Recognition of a bacterial HEPN domain by a nanobody

The target is a bacterial HEPN domain-containing protein: MRDETLEWIQKAEGDFASATREIRARKNRNEDSACFHCQQCIEKYLKAMLVEKNIQFPKTHDLGILLDLLLKSSADMEIFRDGMALLTDYAVVFRYPGESATKEQSRESYLKCIEIRASIRDKLKLS

The binder is a nanobody, and its starting sequence is: EVQLVESGGGLVQAGGSLRLSCAASGFTSIFYSMDWYRQAPGKQRVVVASIFDNGSTLYSNSVKGRFTISRDNAKNTVYLQMNSLKPEDTAVYYCAAFVEISDGIYKFYWGQGTQVTVSS

Structure prediction before any mutation:
């Protein structure tokens, strides 16, 4: 595995830990932060896959764009498109004043995040 | 090193119940979270439920109200109580753990899986 790929994975794991800290909080949970970190985790995992495959990618937070680049070599990942679209949308919509994620939306983001993360880790031959 | 061993799978008729166990062994660690995943034949592995170090829980919509995840810290064991089982719950069930091994450094562990088969 390339060193840059490992760096992306380690940063993605940091976002996963941050999302987990927010989701498990019983009081003062930041639902927007949980959604943000879920999206960031998957973004960095997708970038790790792209780096490992030596595929260039644009600077973007749209997980669908990153997914499109990976489908030629990992067509089975299409099953995650709707989950990635949800993660992208929630990370963007809840950055602005006037809109906040609900408890259900952050939980939905987290469950999609752990599912997609597990699949990408398997494809990268991680534990 | 942490090792996770699932048990409690088996054959059960629709409407029945099973209790899965995931025993952690090897070394005592603080688990940040522990999860149950399942993989049906020919399908991707999907998350079922999570439990965190402070006891809070999450469930996928497909199992809410039927499954209960719980933890016994004294035994380093996580349970999945599965009630009102349906044929679509048939899968290999895997336990997974997310562990902070040092400040800012995390590890993820899988168990070997246990088969659950729900007959109509």
């Amino acid at each position: 595995m390339r060193d840059e790929t490992l760096e992306w994975i380690q940063k993605a794991e940091g976002d996963f830990a941050s999302a987990t800290r927010e989701i498990r909080a019983r009081k003062n949970r930041n639902e927007d932060s949980a959604c943000f970190h879920c999206q960031q985790c998957i973004e960095k995992y997708l970038k790790a896959m792209l780096v490992e495959k030596n595929i260039q990618f644009p600077k973007t937070h749209d997980l669908g764009i990153l997914l499109d680049l990976l489908l030629k070599s990992s067509a089975d990942m299409e099953i995650f498109r709707d989950g990635m679209a949800l993660l992208t949308d929630y990370a963007v919509v809840f950055r602005y004043p006037g809109e906040s994620a609900t408890k259900e939306q952050s939980r939905e983001s987290y469950l999609k995040c752990i599912e997609i993360r597990a699949s990408i880790r398997d494809k990268l031959k991680l534990s | 090193e942490v090792q996770l061993v699932e048990s409690g799978g088996g054959l059960v008729q629709a409407g029945g119940s099973l209790r899965l166990s995931c025993a952690a062994s090897g070394f005592t660690s603080i688990f940040y979270s522990m999860d149950w995943y399942r993989q049906a034949p020919g399908k991707q592995r999907v998350v079922v439920a999570s439990i965190f170090d402070n006891g809070s829980t999450l469930y996928s919509n497909s199992v809410k109200g039927r499954f209960t995840i719980s933890r016994d810290n004294a035994k380093n064991t996580v349970y999945l109580q599965m009630n009102s089982l349906k044929p679509e719950d048939t899968a290999v069930y895997y336990c997974a753990a997310f562990v902070e091994i040092s400040d800012g450094i995390y590890k993820f562990y899988w168990g070997q899986g246990t088969q659950v088969t729900v007959s109509s």

The site is largely helical and joins two stretches of the target. One presents F16, A17, T20 and I23 beside the basic R21, R24 and R26. The other contributes R107, Y110, L111, I114 and A118. The nanobody meets this surface with its three complementarity-determining regions (CDRs) and part of its framework. Residues are numbered sequentially along each chain, not by an antibody convention.

All structures and binding changes described here are computational predictions, not observations. Each step is compared with the parent sequence, the best design up to that point.

Step 1 combines Y59→R in CDR2 with F98→V in CDR3. Y59 only grazes target L111, while F98 rests against target F16 and A17. Predicted affinity is much lower, and the parent sequence stays. R59 remains at the margin, V98 scarcely reaches target F16, and binder Y106 loses target E13, although binder V47 gains contact with target E115. Removing the ring from a nonpolar patch is the likelier cause, but the two edits cannot be separated.

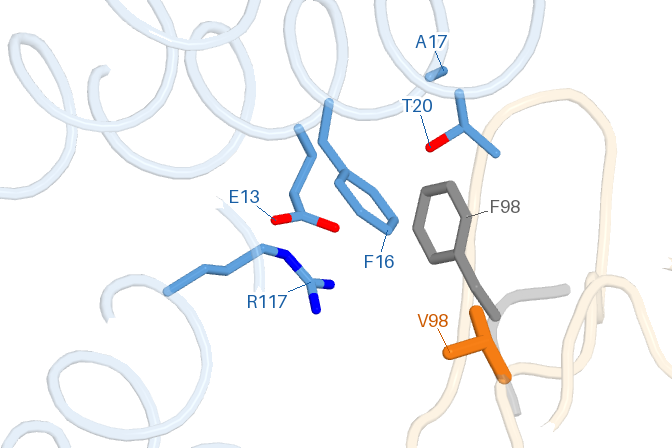
F98→V near target F16 and A17, with the old side chain in gray, the new one in orange and target residues in blue. These views use one predicted model apiece and draw its polar contacts as dashes; the discussion ignores those that don't recur across predictions.

Step 2 makes the CDR2 edit L58→Y. The leucine nestles among target I23, R107, Y110 and L111, where the two stretches meet. The modelled interface deteriorates sharply, and the edit is dropped. The variant cannot be placed reliably on the target, perhaps because a space suited to leucine does not admit a longer, rigid ring with a polar tip.

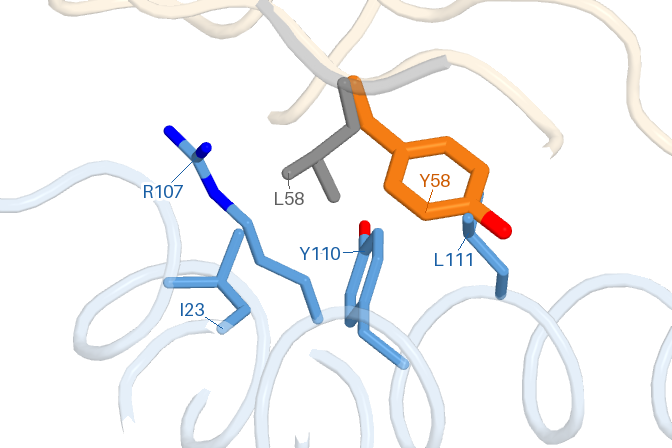
L58→Y overlaid on the parent's pose, with target I23, R107, Y110 and L111.

Step 3 pairs D35→I in CDR1 with S56→W in CDR2. D35 brushes target I114, and S56 hydrogen-bonds to the backbone of target R24. The variant is predicted to bind far more weakly and is set aside. Its binding geometry is uncertain. Tryptophan may crowd a spot where a small hydroxyl reaches the backbone, though the isoleucine could also contribute.

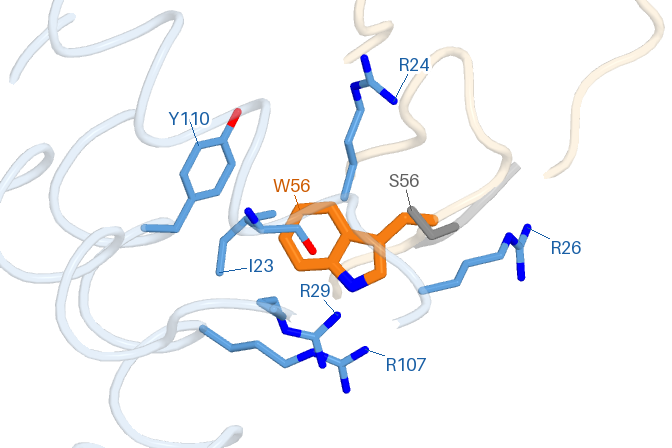
S56→W overlaid on the parent's pose, near target I23, R24 and R26.

In step 4, S33→A removes a CDR1 hydroxyl from a residue in light contact with target T20 and Y110. The edit is computed to be unfavorable and is not kept. Alanine makes no lasting contact with the target, but so small a difference does not clearly explain the result.

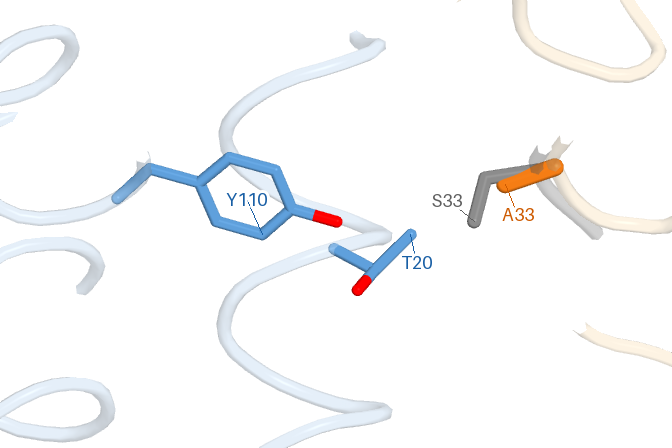
S33→A beside target T20 and Y110.

Step 5 introduces Y106→R in CDR3, where the tyrosine lies against target E13 and A17. This is expected to reduce affinity greatly, so tyrosine stays. No dependable model of the complex emerges. Arginine could in principle pair with target E13, but it probably covers the helix less well than a ring, and it brings positive charge near target R21 and R117.

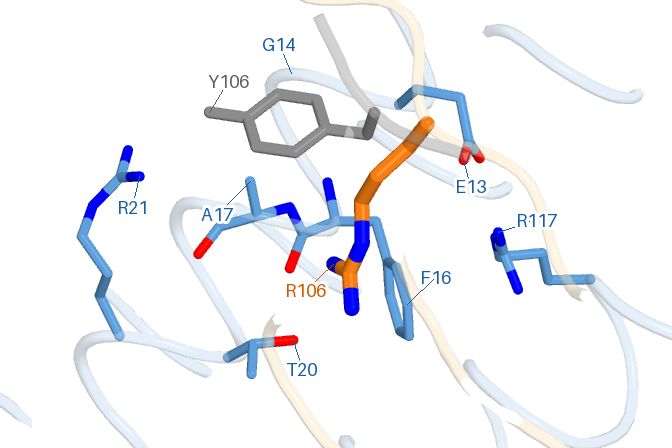
Y106→R overlaid on the parent's pose, near target E13, A17, R21 and R117.

Step 6 is F108→G, also in CDR3. F108 leans on target R117, and its backbone hydrogen-bonds to target S127. Predicted affinity is far lower, and the edit is discarded. The new contacts cannot be assigned with confidence. Glycine keeps the backbone groups, but the missing side chain and added flexibility may leave the loop poorly supported.

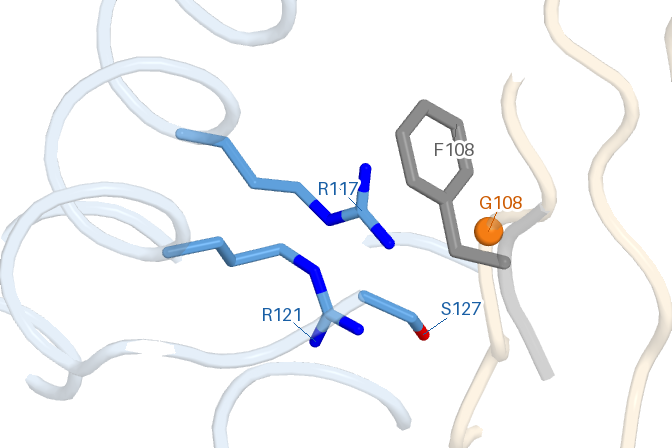
F108→G overlaid on the parent's pose, with target R117, R121 and S127.

Step 7 makes the CDR1 edit Y32→F. The tyrosine covers target A17, T20 and R21 and hydrogen-bonds to that arginine. The modelled interface improves, and the variant becomes the parent sequence. F32 gives up the hydrogen bond, keeps those neighbors and also reaches target R24. The position seems to favor nonpolar contact with methyl groups and the hydrocarbon stems of arginines, so the hydroxyl may not repay the cost of shedding water.

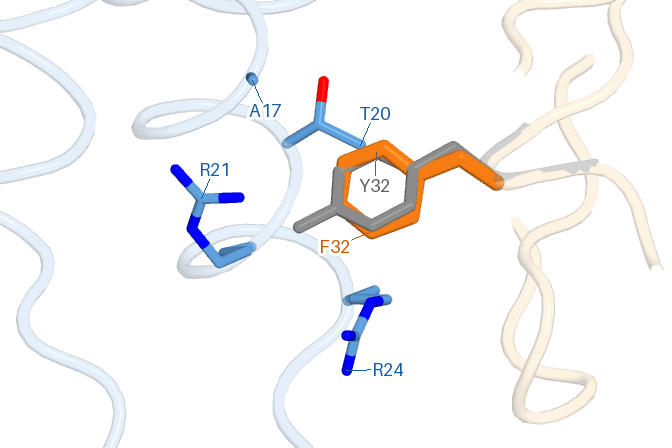
Y32→F with target A17, T20, R21 and R24.

In step 8, F98→H changes the CDR3 ring that sits on target F16 and A17. The edit is computed to be strongly unfavorable, and phenylalanine is retained. Histidine meets target F16 and T20 but no longer A17. Elsewhere, binder D53 stops packing against target R24, and binder F108 loses its backbone bond to target S127. Together with the valine variant, this suggests a need for a ring that is both large and nonpolar.

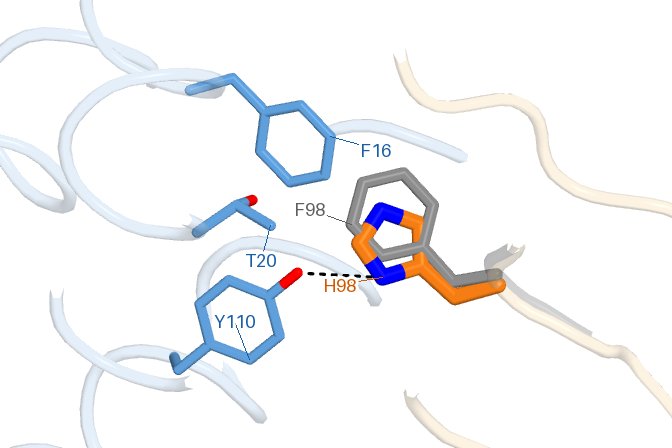
F98→H with the parent binder overlaid on the new pose, near target F16, T20 and Y110.

Step 9 applies S33→A to the parent sequence carrying F32, in which the serine has no persistent target contact. The variant is predicted to bind more weakly, and serine stays. Alanine makes no such contact either, so the interface offers no explanation. The hydroxyl might help shape CDR1.

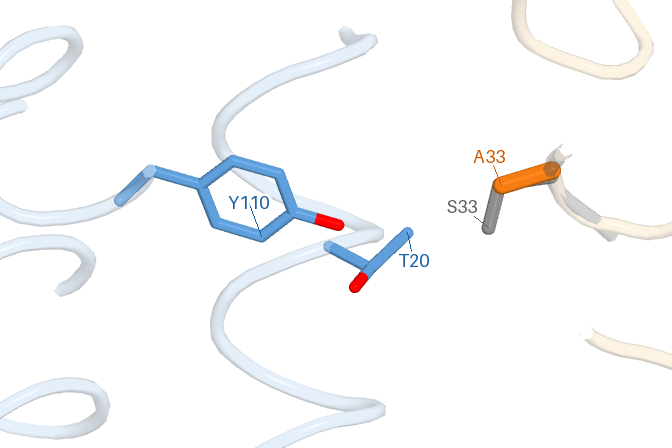
S33→A shown with target T20 and Y110.

Step 10 joins G55→S in CDR2 to Y106→H in CDR3. G55 just reaches target R26, while Y106 now contacts target A17 and hydrogen-bonds to target R21. The modelled interface deteriorates markedly, and neither edit is kept. The variant has no well-defined placement. Serine may restrict a turn that needs glycine, or histidine may be too short to replace tyrosine, and this step cannot distinguish the two.

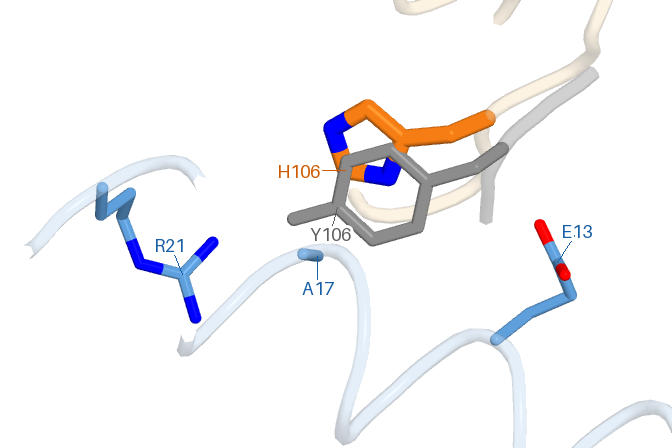
Y106→H with target E13, A17 and R21.

Step 11 makes the CDR2 edit N54→D. The asparagine hydrogen-bonds to the backbone of target R24, and its own backbone bonds to target R26. Predicted affinity is much lower, leaving the parent sequence unchanged. No trustworthy arrangement of the complex is found. Although a negative charge looks attractive beside arginines, the aspartate side chain cannot donate a hydrogen bond to a backbone carbonyl, which is plausibly the amide's role.

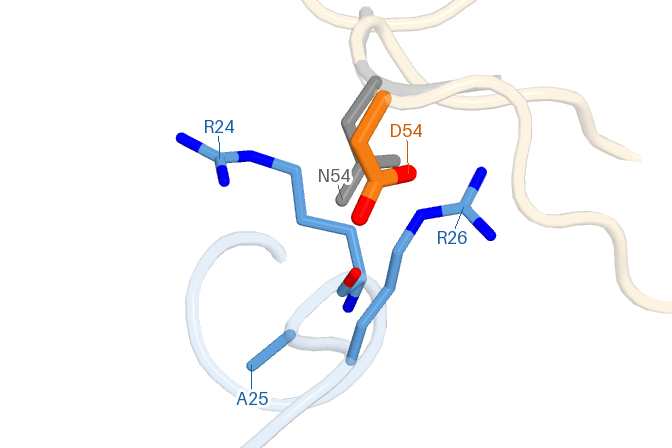
N54→D overlaid on the parent's pose, with target R24, A25 and R26.

In step 12, K107→A shortens a CDR3 residue that has no stable contact with the target. The edit is expected to enhance affinity and enters the parent sequence. Alanine also stays clear of the target, but its neighbors gain contacts, binder Y106 with target G14 and binder F108 with target R121, while binder V47 loses target L111. The effect is presumably indirect, through a better-seated loop or less positive charge near an arginine-rich surface.

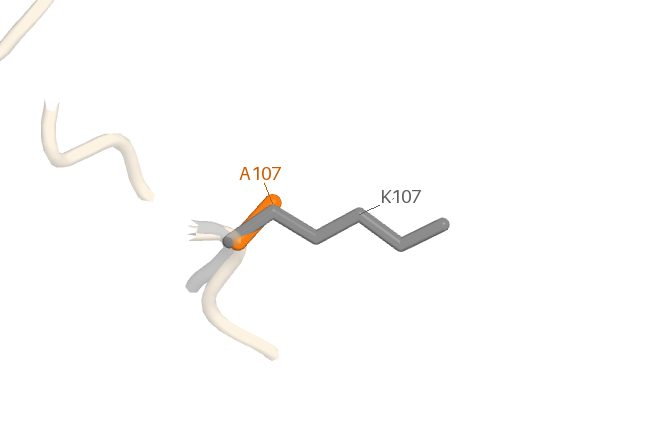
K107→A, with no target residue close enough to be drawn.

Step 13 combines F31→P and F32→M in CDR1. F31 has no regular partner on the target, whereas F32 touches target A17, T20, R21 and R24. The variant is predicted to bind more tightly, and both edits are carried forward. P31 stays out of contact, and M32 keeps all but R24. Target R21 gains a salt bridge from binder E100 and a hydrogen bond from binder Y106. Meanwhile binder Y37 loses target A118, and binder F108 loses target R117 and R121. Proline may steady the loop, and flexible methionine may let target R21 reach polar partners, but neither edit can be credited alone.

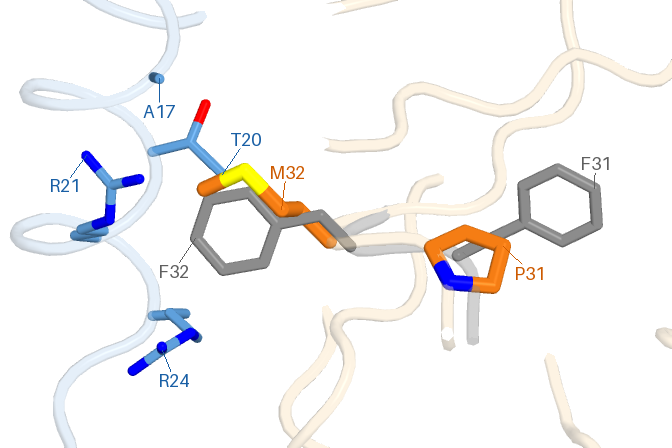
F31→P and F32→M with target A17, T20, R21 and R24.

Step 14 introduces F52→V in CDR2, where the ring spans target T20, I23, R24 and Y110. The edit is computed to be highly unfavorable and is dropped. Valine retains only target R24. Binder S56 loses its hydrogen bond and binder Y106 and W110 lose some packing, although binder Y37, V47 and N54 gain contacts. Valine is probably too small to bridge the two helices.

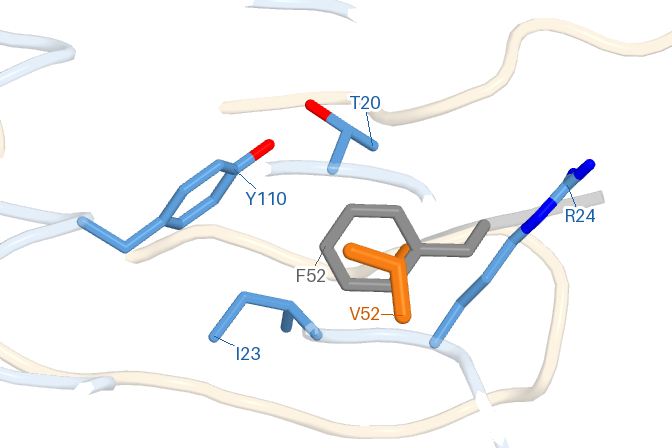
F52→V with target T20, I23, R24 and Y110.

In step 15, F52→W enlarges the same ring among target T20, I23, R24 and Y110. This is expected to reduce affinity severely, and the parent sequence stands. The model cannot settle on a bound orientation. Since smaller and larger hydrophobic residues both fare poorly, the space appears closely matched to phenylalanine.

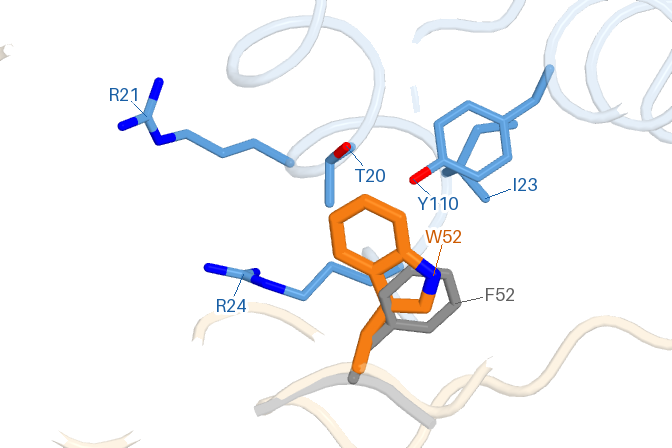
F52→W overlaid on the parent's pose, near target T20, I23, R24 and Y110.

The best design carries F31→P, Y32→M and K107→A and is predicted to bind far more tightly than the start, with a confidently modelled interface. Its sequence is: EVQLVESGGGLVQAGGSLRLSCAASGFTSIPMSMDWYRQAPGKQRVVVASIFDNGSTLYSNSVKGRFTISRDNAKNTVYLQMNSLKPEDTAVYYCAAFVEISDGIYAFYWGQGTQVTVSS

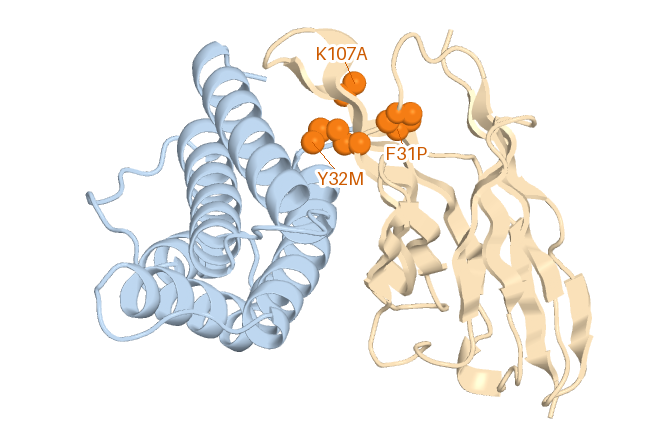
The final complex, with the target in pale blue, the binder in pale orange and side chains that differ from the start as orange spheres.

For this target, the predictions favor a closely fitted nonpolar core. On the binder, that means phenylalanine at 52 between target I23 and Y110, leucine at 58 beside target Y110 and L111, and phenylalanine at 98 on target F16 and A17. Binder Y106 supplies both a ring and a hydrogen bond, and F108 is preferred to glycine. At the basic edge, binder N54 and S56 offer small, neutral hydrogen-bond donors to the backbone of target R24, while binder D53 and E100 pair with the charges of target R24 and R21.

The predictions also favor a nonpolar side chain at binder position 32, best as methionine alongside proline at 31, with serine kept at 33 and alanine in place of lysine at 107. They argue against resizing the core residues, replacing their rings with polar or charged groups, and trading a hydrogen bond to the target's backbone for a charge that merely looks complementary.